# Fitting a nanobody to the helices of YmgB/AriR

A surface that mixes oily and charged side chains poses an awkward chemical problem. A binder gains by covering the hydrocarbon, but any charge it buries along the way needs a partner to replace the lost water. Here that surface is a mostly helical site on a biofilm development regulator of the YmgB/AriR family, from Erwiniaceae, and the binder is a nanobody.

Every structure below is a model, and every effect on binding comes from calculation rather than experiment.

Target sequence: MPQTRVGPALQNYLDSPDEQYATEAAIIGSIVRKLVATTGHVNNRAIILALVNELESKNNPIHQDVLRNCLQIVVGHTPDENN

Starting nanobody: QVQLVESGGGSVQAGGSLRLSCAASGNISGILSMGWFRQAPGKEREGVAALTTATGRTYYADSVKGRFTVSLDNAKNTVYLQMNSLKPEDTALYYCAASKEYLGPGILRADKYSYWGQGTQVTVSA

Predicted structure:
């Protein structure tokens, strides 16, 4: 049923992120903490939904570029279910 | 690599309905936008209807609002286009498209999409 944690590939990335994406890693970490605090559960799909909701609620180009980067990090570390 | 396969095209009289389907397969976990585009002979490809996969939010061209409905079945990774009250000017080759980017206001722009199906013909006679 629902996962209660971040997927292993994403967790490994967040534990040692590329220095150029340190801000994005921090934002993803903040979303994870918020999801755990508010719902008690987190998985990669919930993180993606939270990021898309944030993108749709804000219109700051700099903030939007960072949120788009966050999405690409999470998507890139989320394996296909058919694999 | 994302593969998109459209189906459901055909011929119908004006006022009729058709339902198009687009099944996505391959490396699909990162698809954030899906949509339908159409191209009539001698015209540029135009966006018809699209959705953001994470939220299900839909977007429509003005010419189809109230007549067409786009929807997504996440379990089957299939996007649908329900076309009602069809008109001869809806005659076109209809394409499914997908993107691994969040597109927002650009979701009906064809140049924003990386993956395309081969298209299914819709013909509406007077």
């Amino acid at each position: 049923m629902p996962q209660t944690r971040v997927g292993p590939a994403l967790q490994n990335y967040l534990d040692s992120p590329d220095e150029q994406y340190a801000t994005e890693a921090a934002i993803i970490g903040s979303i994870v903490r918020k999801l755990v605090a508010t719902t008690g559960h987190v998985n990669n799909r919930a993180i993606i939904l939270a990021l898309v909701n944030e993108l749709e609620s804000k219109n700051n180009p700099i903030h939007q570029d960072v949120l788009r980067n966050c999405l690409q990090i999470v998507v890139g570390h989320t394996p296909d279910e058919n694999n | 690599q994302v593969q998109l396969v459209e189906s459901g095209g055909g011929s119908v009289q004006a006022g009729g309905s058709l339902r198009l389907s687009c099944a996505a397969s391959g490396n699909i976990s990162g698809i954030l936008s899906m949509g339908w585009f159409r191209q009539a002979p001698g015209k540029e490809r135009e966006g018809v209807a699209a959705l953001t996969t994470a939220t299900g939010r839909t977007y429509y061209a003005d010419s189809v609002k109230g007549r067409f409905t786009v929807s997504l079945d996440n379990a089957k990774n299939t996007v649908y286009l329900q076309m009602n009250s069809l008109k001869p000017e809806d005659t076109a080759l209809y394409y499914c498209a997908a993107s691994k980017e969040y597109l927002g206001p650009g979701i009906l722009r064809a140049d924003k999409y990386s993956y395309w199906g081969q298209g299914t013909q819709v013909t509406v006679s007077a």

Numbering runs sequentially along each chain, not by an antibody scheme. Substitutions are always in the nanobody, and each candidate is compared with the parent, the best design up to that point.

## 1. Y102H

In the CDR3 loop, Y102 lies against target V52, L55 and E56. Replacing it with histidine is computed to be strongly unfavorable, and the model no longer places the nanobody reliably. The smaller, more polar ring probably covers this partly oily patch poorly.

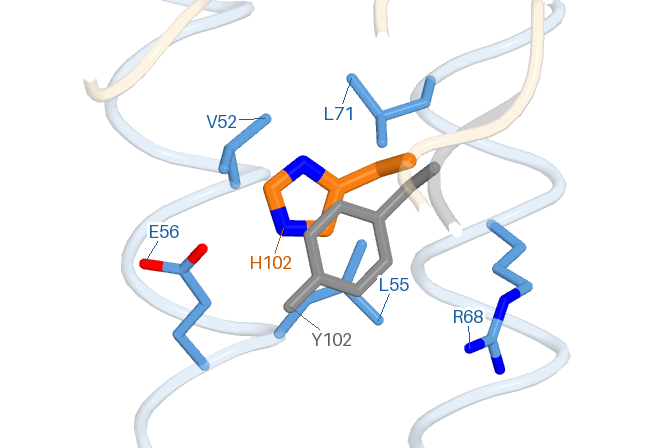
Y102H overlaid on the parent's pose near target V52, L55, E56, R68 and L71, with the old side chain gray, the new one orange and target residues blue. Throughout, dashed lines are the polar contacts of just the one model drawn; only those that persist from model to model count as bonds in the text.

## 2. T52L and R57K

In CDR2, the binder's T52 grazes target V52 and E56, while R57 forms a salt bridge with E56. The pair of substitutions is computed to be neutral, so the parent stays. L52 rests against E56, K57 keeps the bridge, and the binder's Y59 adds a hydrogen bond to the same glutamate. These extra contacts bring no clear predicted gain.

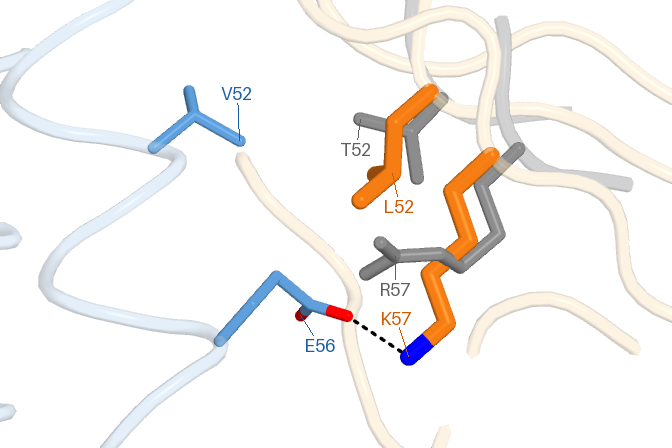
T52L and R57K beside target V52 and E56.

## 3. I28T and E101L

I28 in CDR1 makes a backbone hydrogen bond with target D80, and E101 in CDR3 only brushes target Q72. The computed effect is negligible, and neither substitution is kept. T28 has only slight contact with D80 and L101 remains marginal, suggesting that little depends on these side chains here.

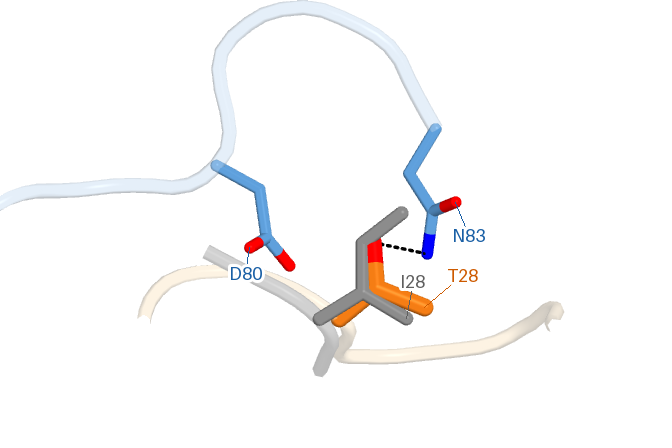
I28T near target D80 and N83.

## 4. S29A and T55V

S29 in CDR1 touches target D80 and hydrogen-bonds to it through the backbone, while T55 in CDR2 leans on target V52. This candidate is computed to be highly unfavorable, with no dependable binding geometry. Each substitution removes a hydroxyl, which might help shape its loop, but their effects cannot be separated.

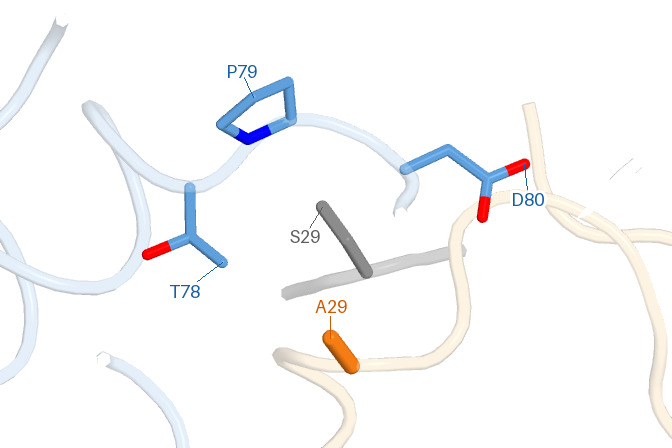
S29A beside target T78, P79 and D80.

## 5. L32V and R57Y

L32 in CDR1 meets target L71 and V75, and R57 pairs with target E56. Changing both is computed to be unfavorable by a wide margin, leaving the complex uncertain. Valine has less reach than leucine and tyrosine has no positive charge, so either could be responsible.

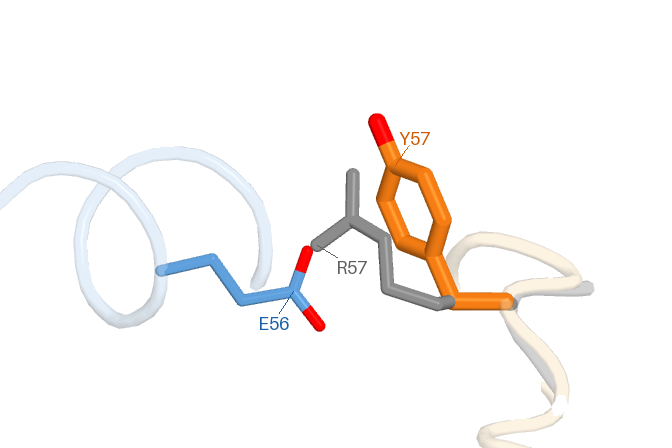
R57Y overlaid on the parent's pose next to target E56.

## 6. S29L, G30Q, R57K and E101I

In the parent, S29 contacts target D80 and R57 bridges to target E56. G30 and E101 just skim target V75 and Q72, respectively. Together the substitutions are computed to be favorable, and this candidate becomes the parent.

L29 reaches target R45, D80 and E81. Q30 lies against V75 and hydrogen-bonds to the backbone of V75 and T78, while K57 and I101 touch the target only lightly. The broader CDR1 contact is a plausible source of the gain, since a glutamine amide suits backbone groups exposed where a helix ends, but no substitution is isolated.

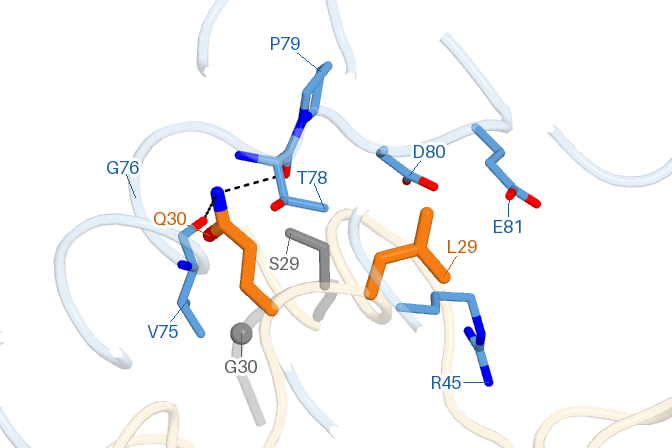
S29L and G30Q among target R45, V75, T78, D80 and E81.

## 7. I28T and S114A

I28 now only grazes target D80, and S114 in CDR3 has no lasting contact with the target. The computed result is favorable, and both substitutions carry forward. T28 and A114 are just as peripheral as the residues they replace, so the contacts do not explain the improvement.

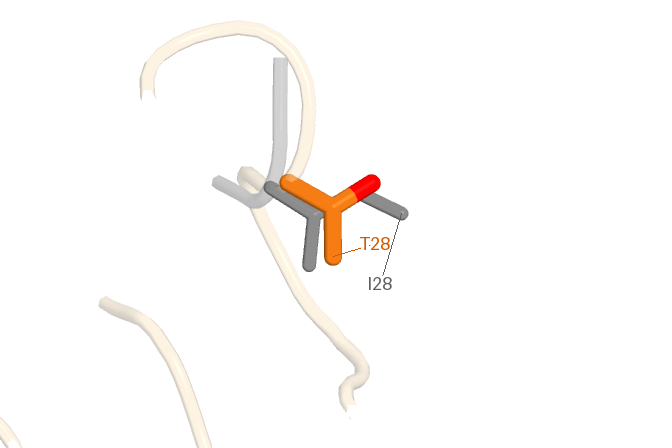
I28T, with no target residue close enough to be drawn.

## 8. A54N and K100H

A54 in CDR2 nestles against target L49 and V52, and the backbone of K100 in CDR3 hydrogen-bonds to target Q72. These substitutions are computed to be very unfavorable, and no trustworthy pose emerges. Asparagine may be too large and polar for that oily spot, although the histidine could also contribute.

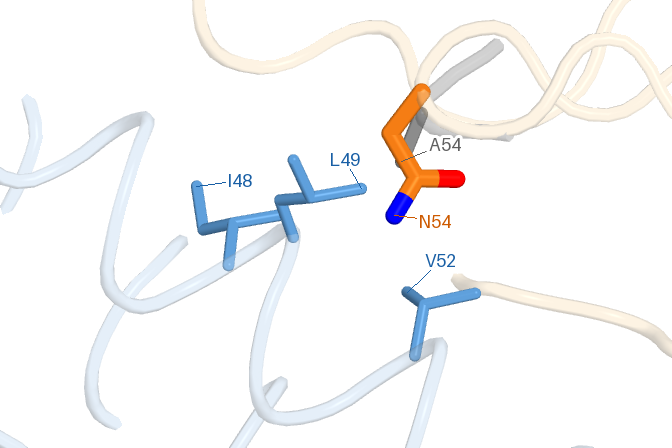
A54N overlaid on the parent's pose near target I48, L49 and V52.

## 9. L29M, T52F, A54K and T55I

L29 touches target R45. In CDR2, T52 skims target V52 and E56, A54 meets L49 and V52, and T55 contacts V52 while hydrogen-bonding to E56. The combination is computed to be sharply unfavorable, and the nanobody's placement becomes unclear. Three enlarged CDR2 side chains may crowd the helix, with lysine also bringing charge to a nonpolar patch.

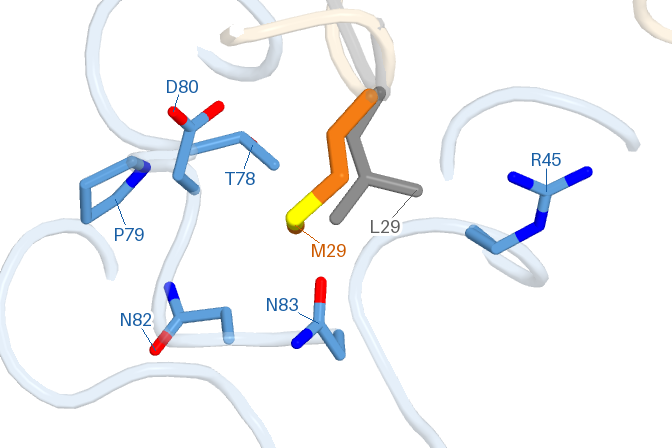
L29M overlaid on the parent's pose near target R45, T78, P79 and D80.

## 10. T52D and K57L

The binder's T52 and K57 both sit at the fringe of target E56. Computed binding takes a large unfavorable turn, without a credible pose. Adding a negative charge and removing a positive one beside a glutamate probably creates repulsion, though the share of each is unknown.

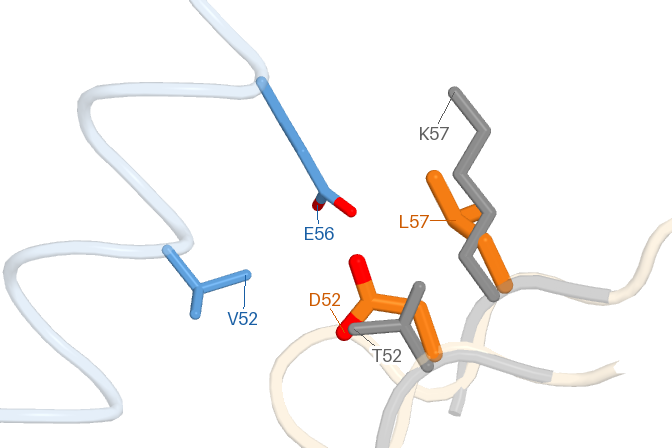
T52D and K57L overlaid on the parent's pose beside target V52 and E56.

## 11. N27H and G106E

N27 in CDR1 rests against target D80, whereas G106 in CDR3 makes no consistent target contact. This pair is computed to be favorable and joins the parent. H27 keeps the contact with D80 and adds a backbone hydrogen bond to it. E106 stays off the target, and the bond from the binder's K100 to target Q72 disappears. A better-seated CDR1 may account for the gain, but an indirect effect of E106 remains possible.

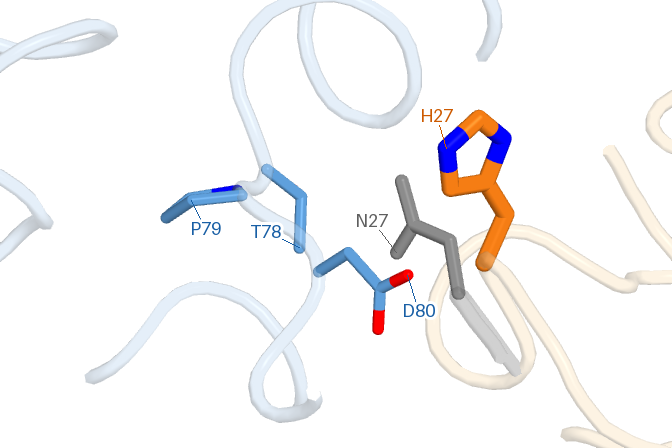
N27H beside target T78, P79 and D80.

## 12. L29S and T52V

L29 now lies against target T78 and E81, and the binder's T52 still grazes target V52 and E56. The substitutions are computed to make little difference, so the parent is retained. S29 hydrogen-bonds to E81, perhaps making up for the lost leucine contacts, while the new valine remains as marginal as the threonine.

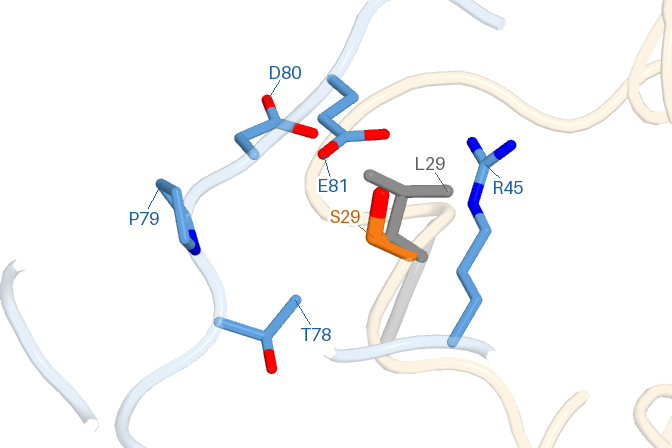
L29S near target R45, T78, D80 and E81.

## 13. L32I, T52P, T55S and Y102R

L32 contacts target L71 and V75, T55 leans on target V52, and T52 brushes V52 and E56. Y102 now spans target V52, L55, E56, R68 and L71, hydrogen-bonding to E56 and, through the backbone, to R68.

The set is computed to be heavily unfavorable, with no settled arrangement of the partners. Losing the aromatic ring is a likely factor, given Y102H, but proline could also distort CDR2, and the other two changes may matter.

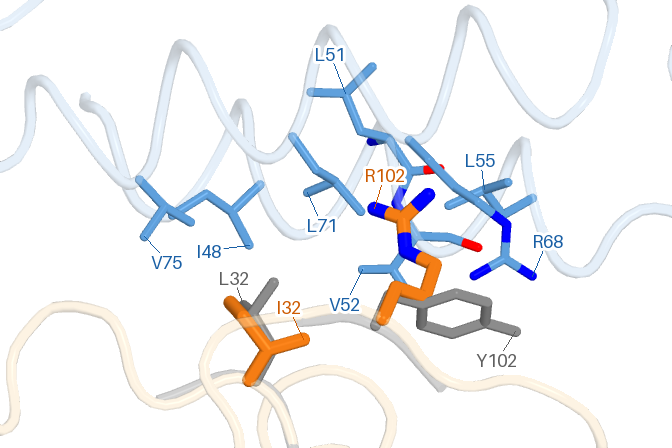
Y102R and L32I overlaid on the parent's pose among target V52, L55, R68, L71 and V75.

## 14. T52L

The binder's T52 has only glancing contact with target V52 and E56. On its own, leucine here is computed to be favorable, giving a new parent.

L52 settles against E56, which gains a salt bridge with the binder's K57 and a hydrogen bond with Y59. L29 picks up target D80, while Y102 loses target V52. Leucine may help organize the polar partners around the glutamate. Similar CDR2 contacts brought no gain in candidate 2, so the benefit seems to depend on the rest of the design.

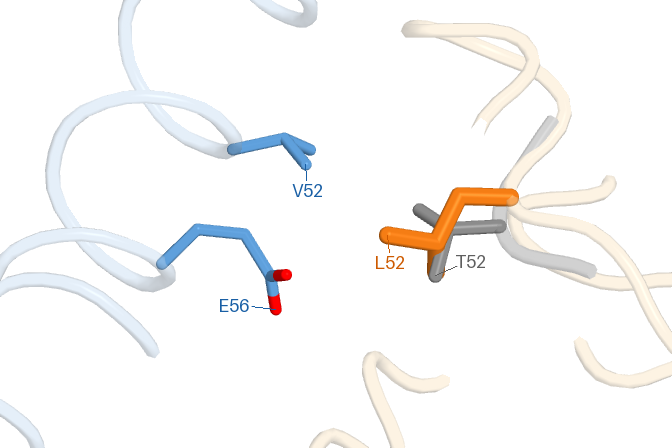
T52L beside target V52 and E56.

## 15. T28S and Y102R

T28 skims target D80. Y102 covers target L55, E56, R68 and L71, with its hydrogen bonds to E56 and R68 intact. A large unfavorable effect is computed, and the model cannot position the nanobody with confidence. Y102R is the likelier cause, because T28 is peripheral and arginine would put a charge near two leucines and the target's own R68.

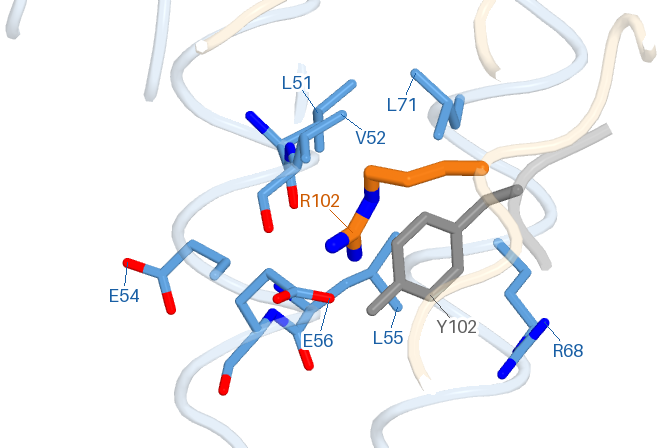
Y102R overlaid on the parent's pose near target L55, E56, R68 and L71.

## 16. Q30A and G104R

Q30 lies against target V75 and hydrogen-bonds to the backbone of V75 and T78, while G104 in CDR3 just reaches target E56. This candidate is computed to be markedly unfavorable and is dropped.

A30 hardly reaches V75, and H27 loses its hydrogen bond to target D80. R104 gains a backbone hydrogen bond to target R68, and Y102 regains target V52. A loosened CDR1 probably outweighs these additions, though replacing a flexible glycine may carry its own cost.

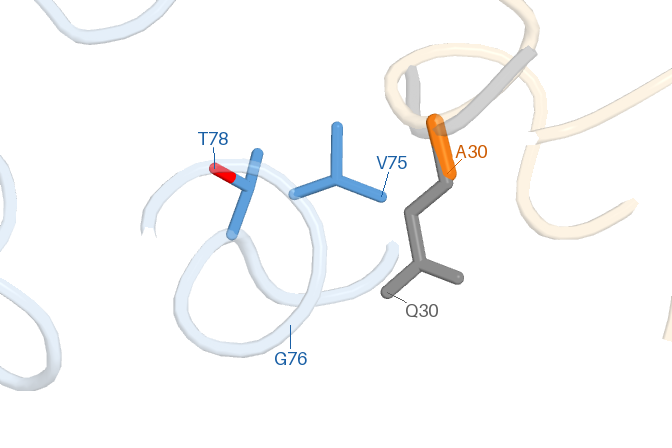
Q30A beside target V75, G76 and T78.

## The resulting design

The best design is candidate 14, which carries N27H, I28T, S29L, G30Q, T52L, R57K, E101I, G106E and S114A. It is computed to be far more favorable than the starting nanobody, with moderate confidence in the predicted interface.

Final sequence: QVQLVESGGGSVQAGGSLRLSCAASGHTLQILSMGWFRQAPGKEREGVAALLTATGKTYYADSVKGRFTVSLDNAKNTVYLQMNSLKPEDTALYYCAASKIYLGPEILRADKYAYWGQGTQVTVSA

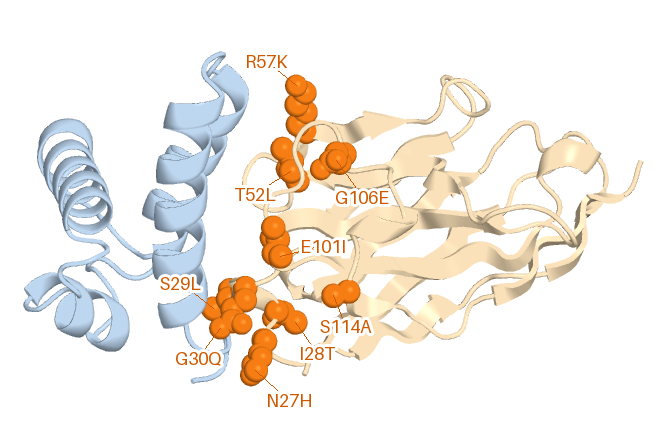
The final complex, with the target pale blue, the nanobody pale orange and side chains that differ from the start shown as orange spheres.

## What this target wants

The predictions favor tyrosine at binder position 102, covering target L55 and L71 while hydrogen-bonding to E56. They favor surrounding that glutamate with the binder's L52, positively charged K57 and hydrogen-bonding Y59. The best model also keeps leucine at 32 against target L71 and V75, and a small alanine at 54 against target L49 and V52.

In CDR1, the favored arrangement has Q30 bonding to the target backbone at V75 and T78, with H27 beside target D80. Position 29 appears to accept leucine or serine.

The clearest thing to avoid is histidine at 102, and arginine there also looks poor. Other warnings come only from combined substitutions: shortening Q30, replacing L32 or T55, putting larger polar groups at 54, and adding negative charge or removing positive charge near target E56.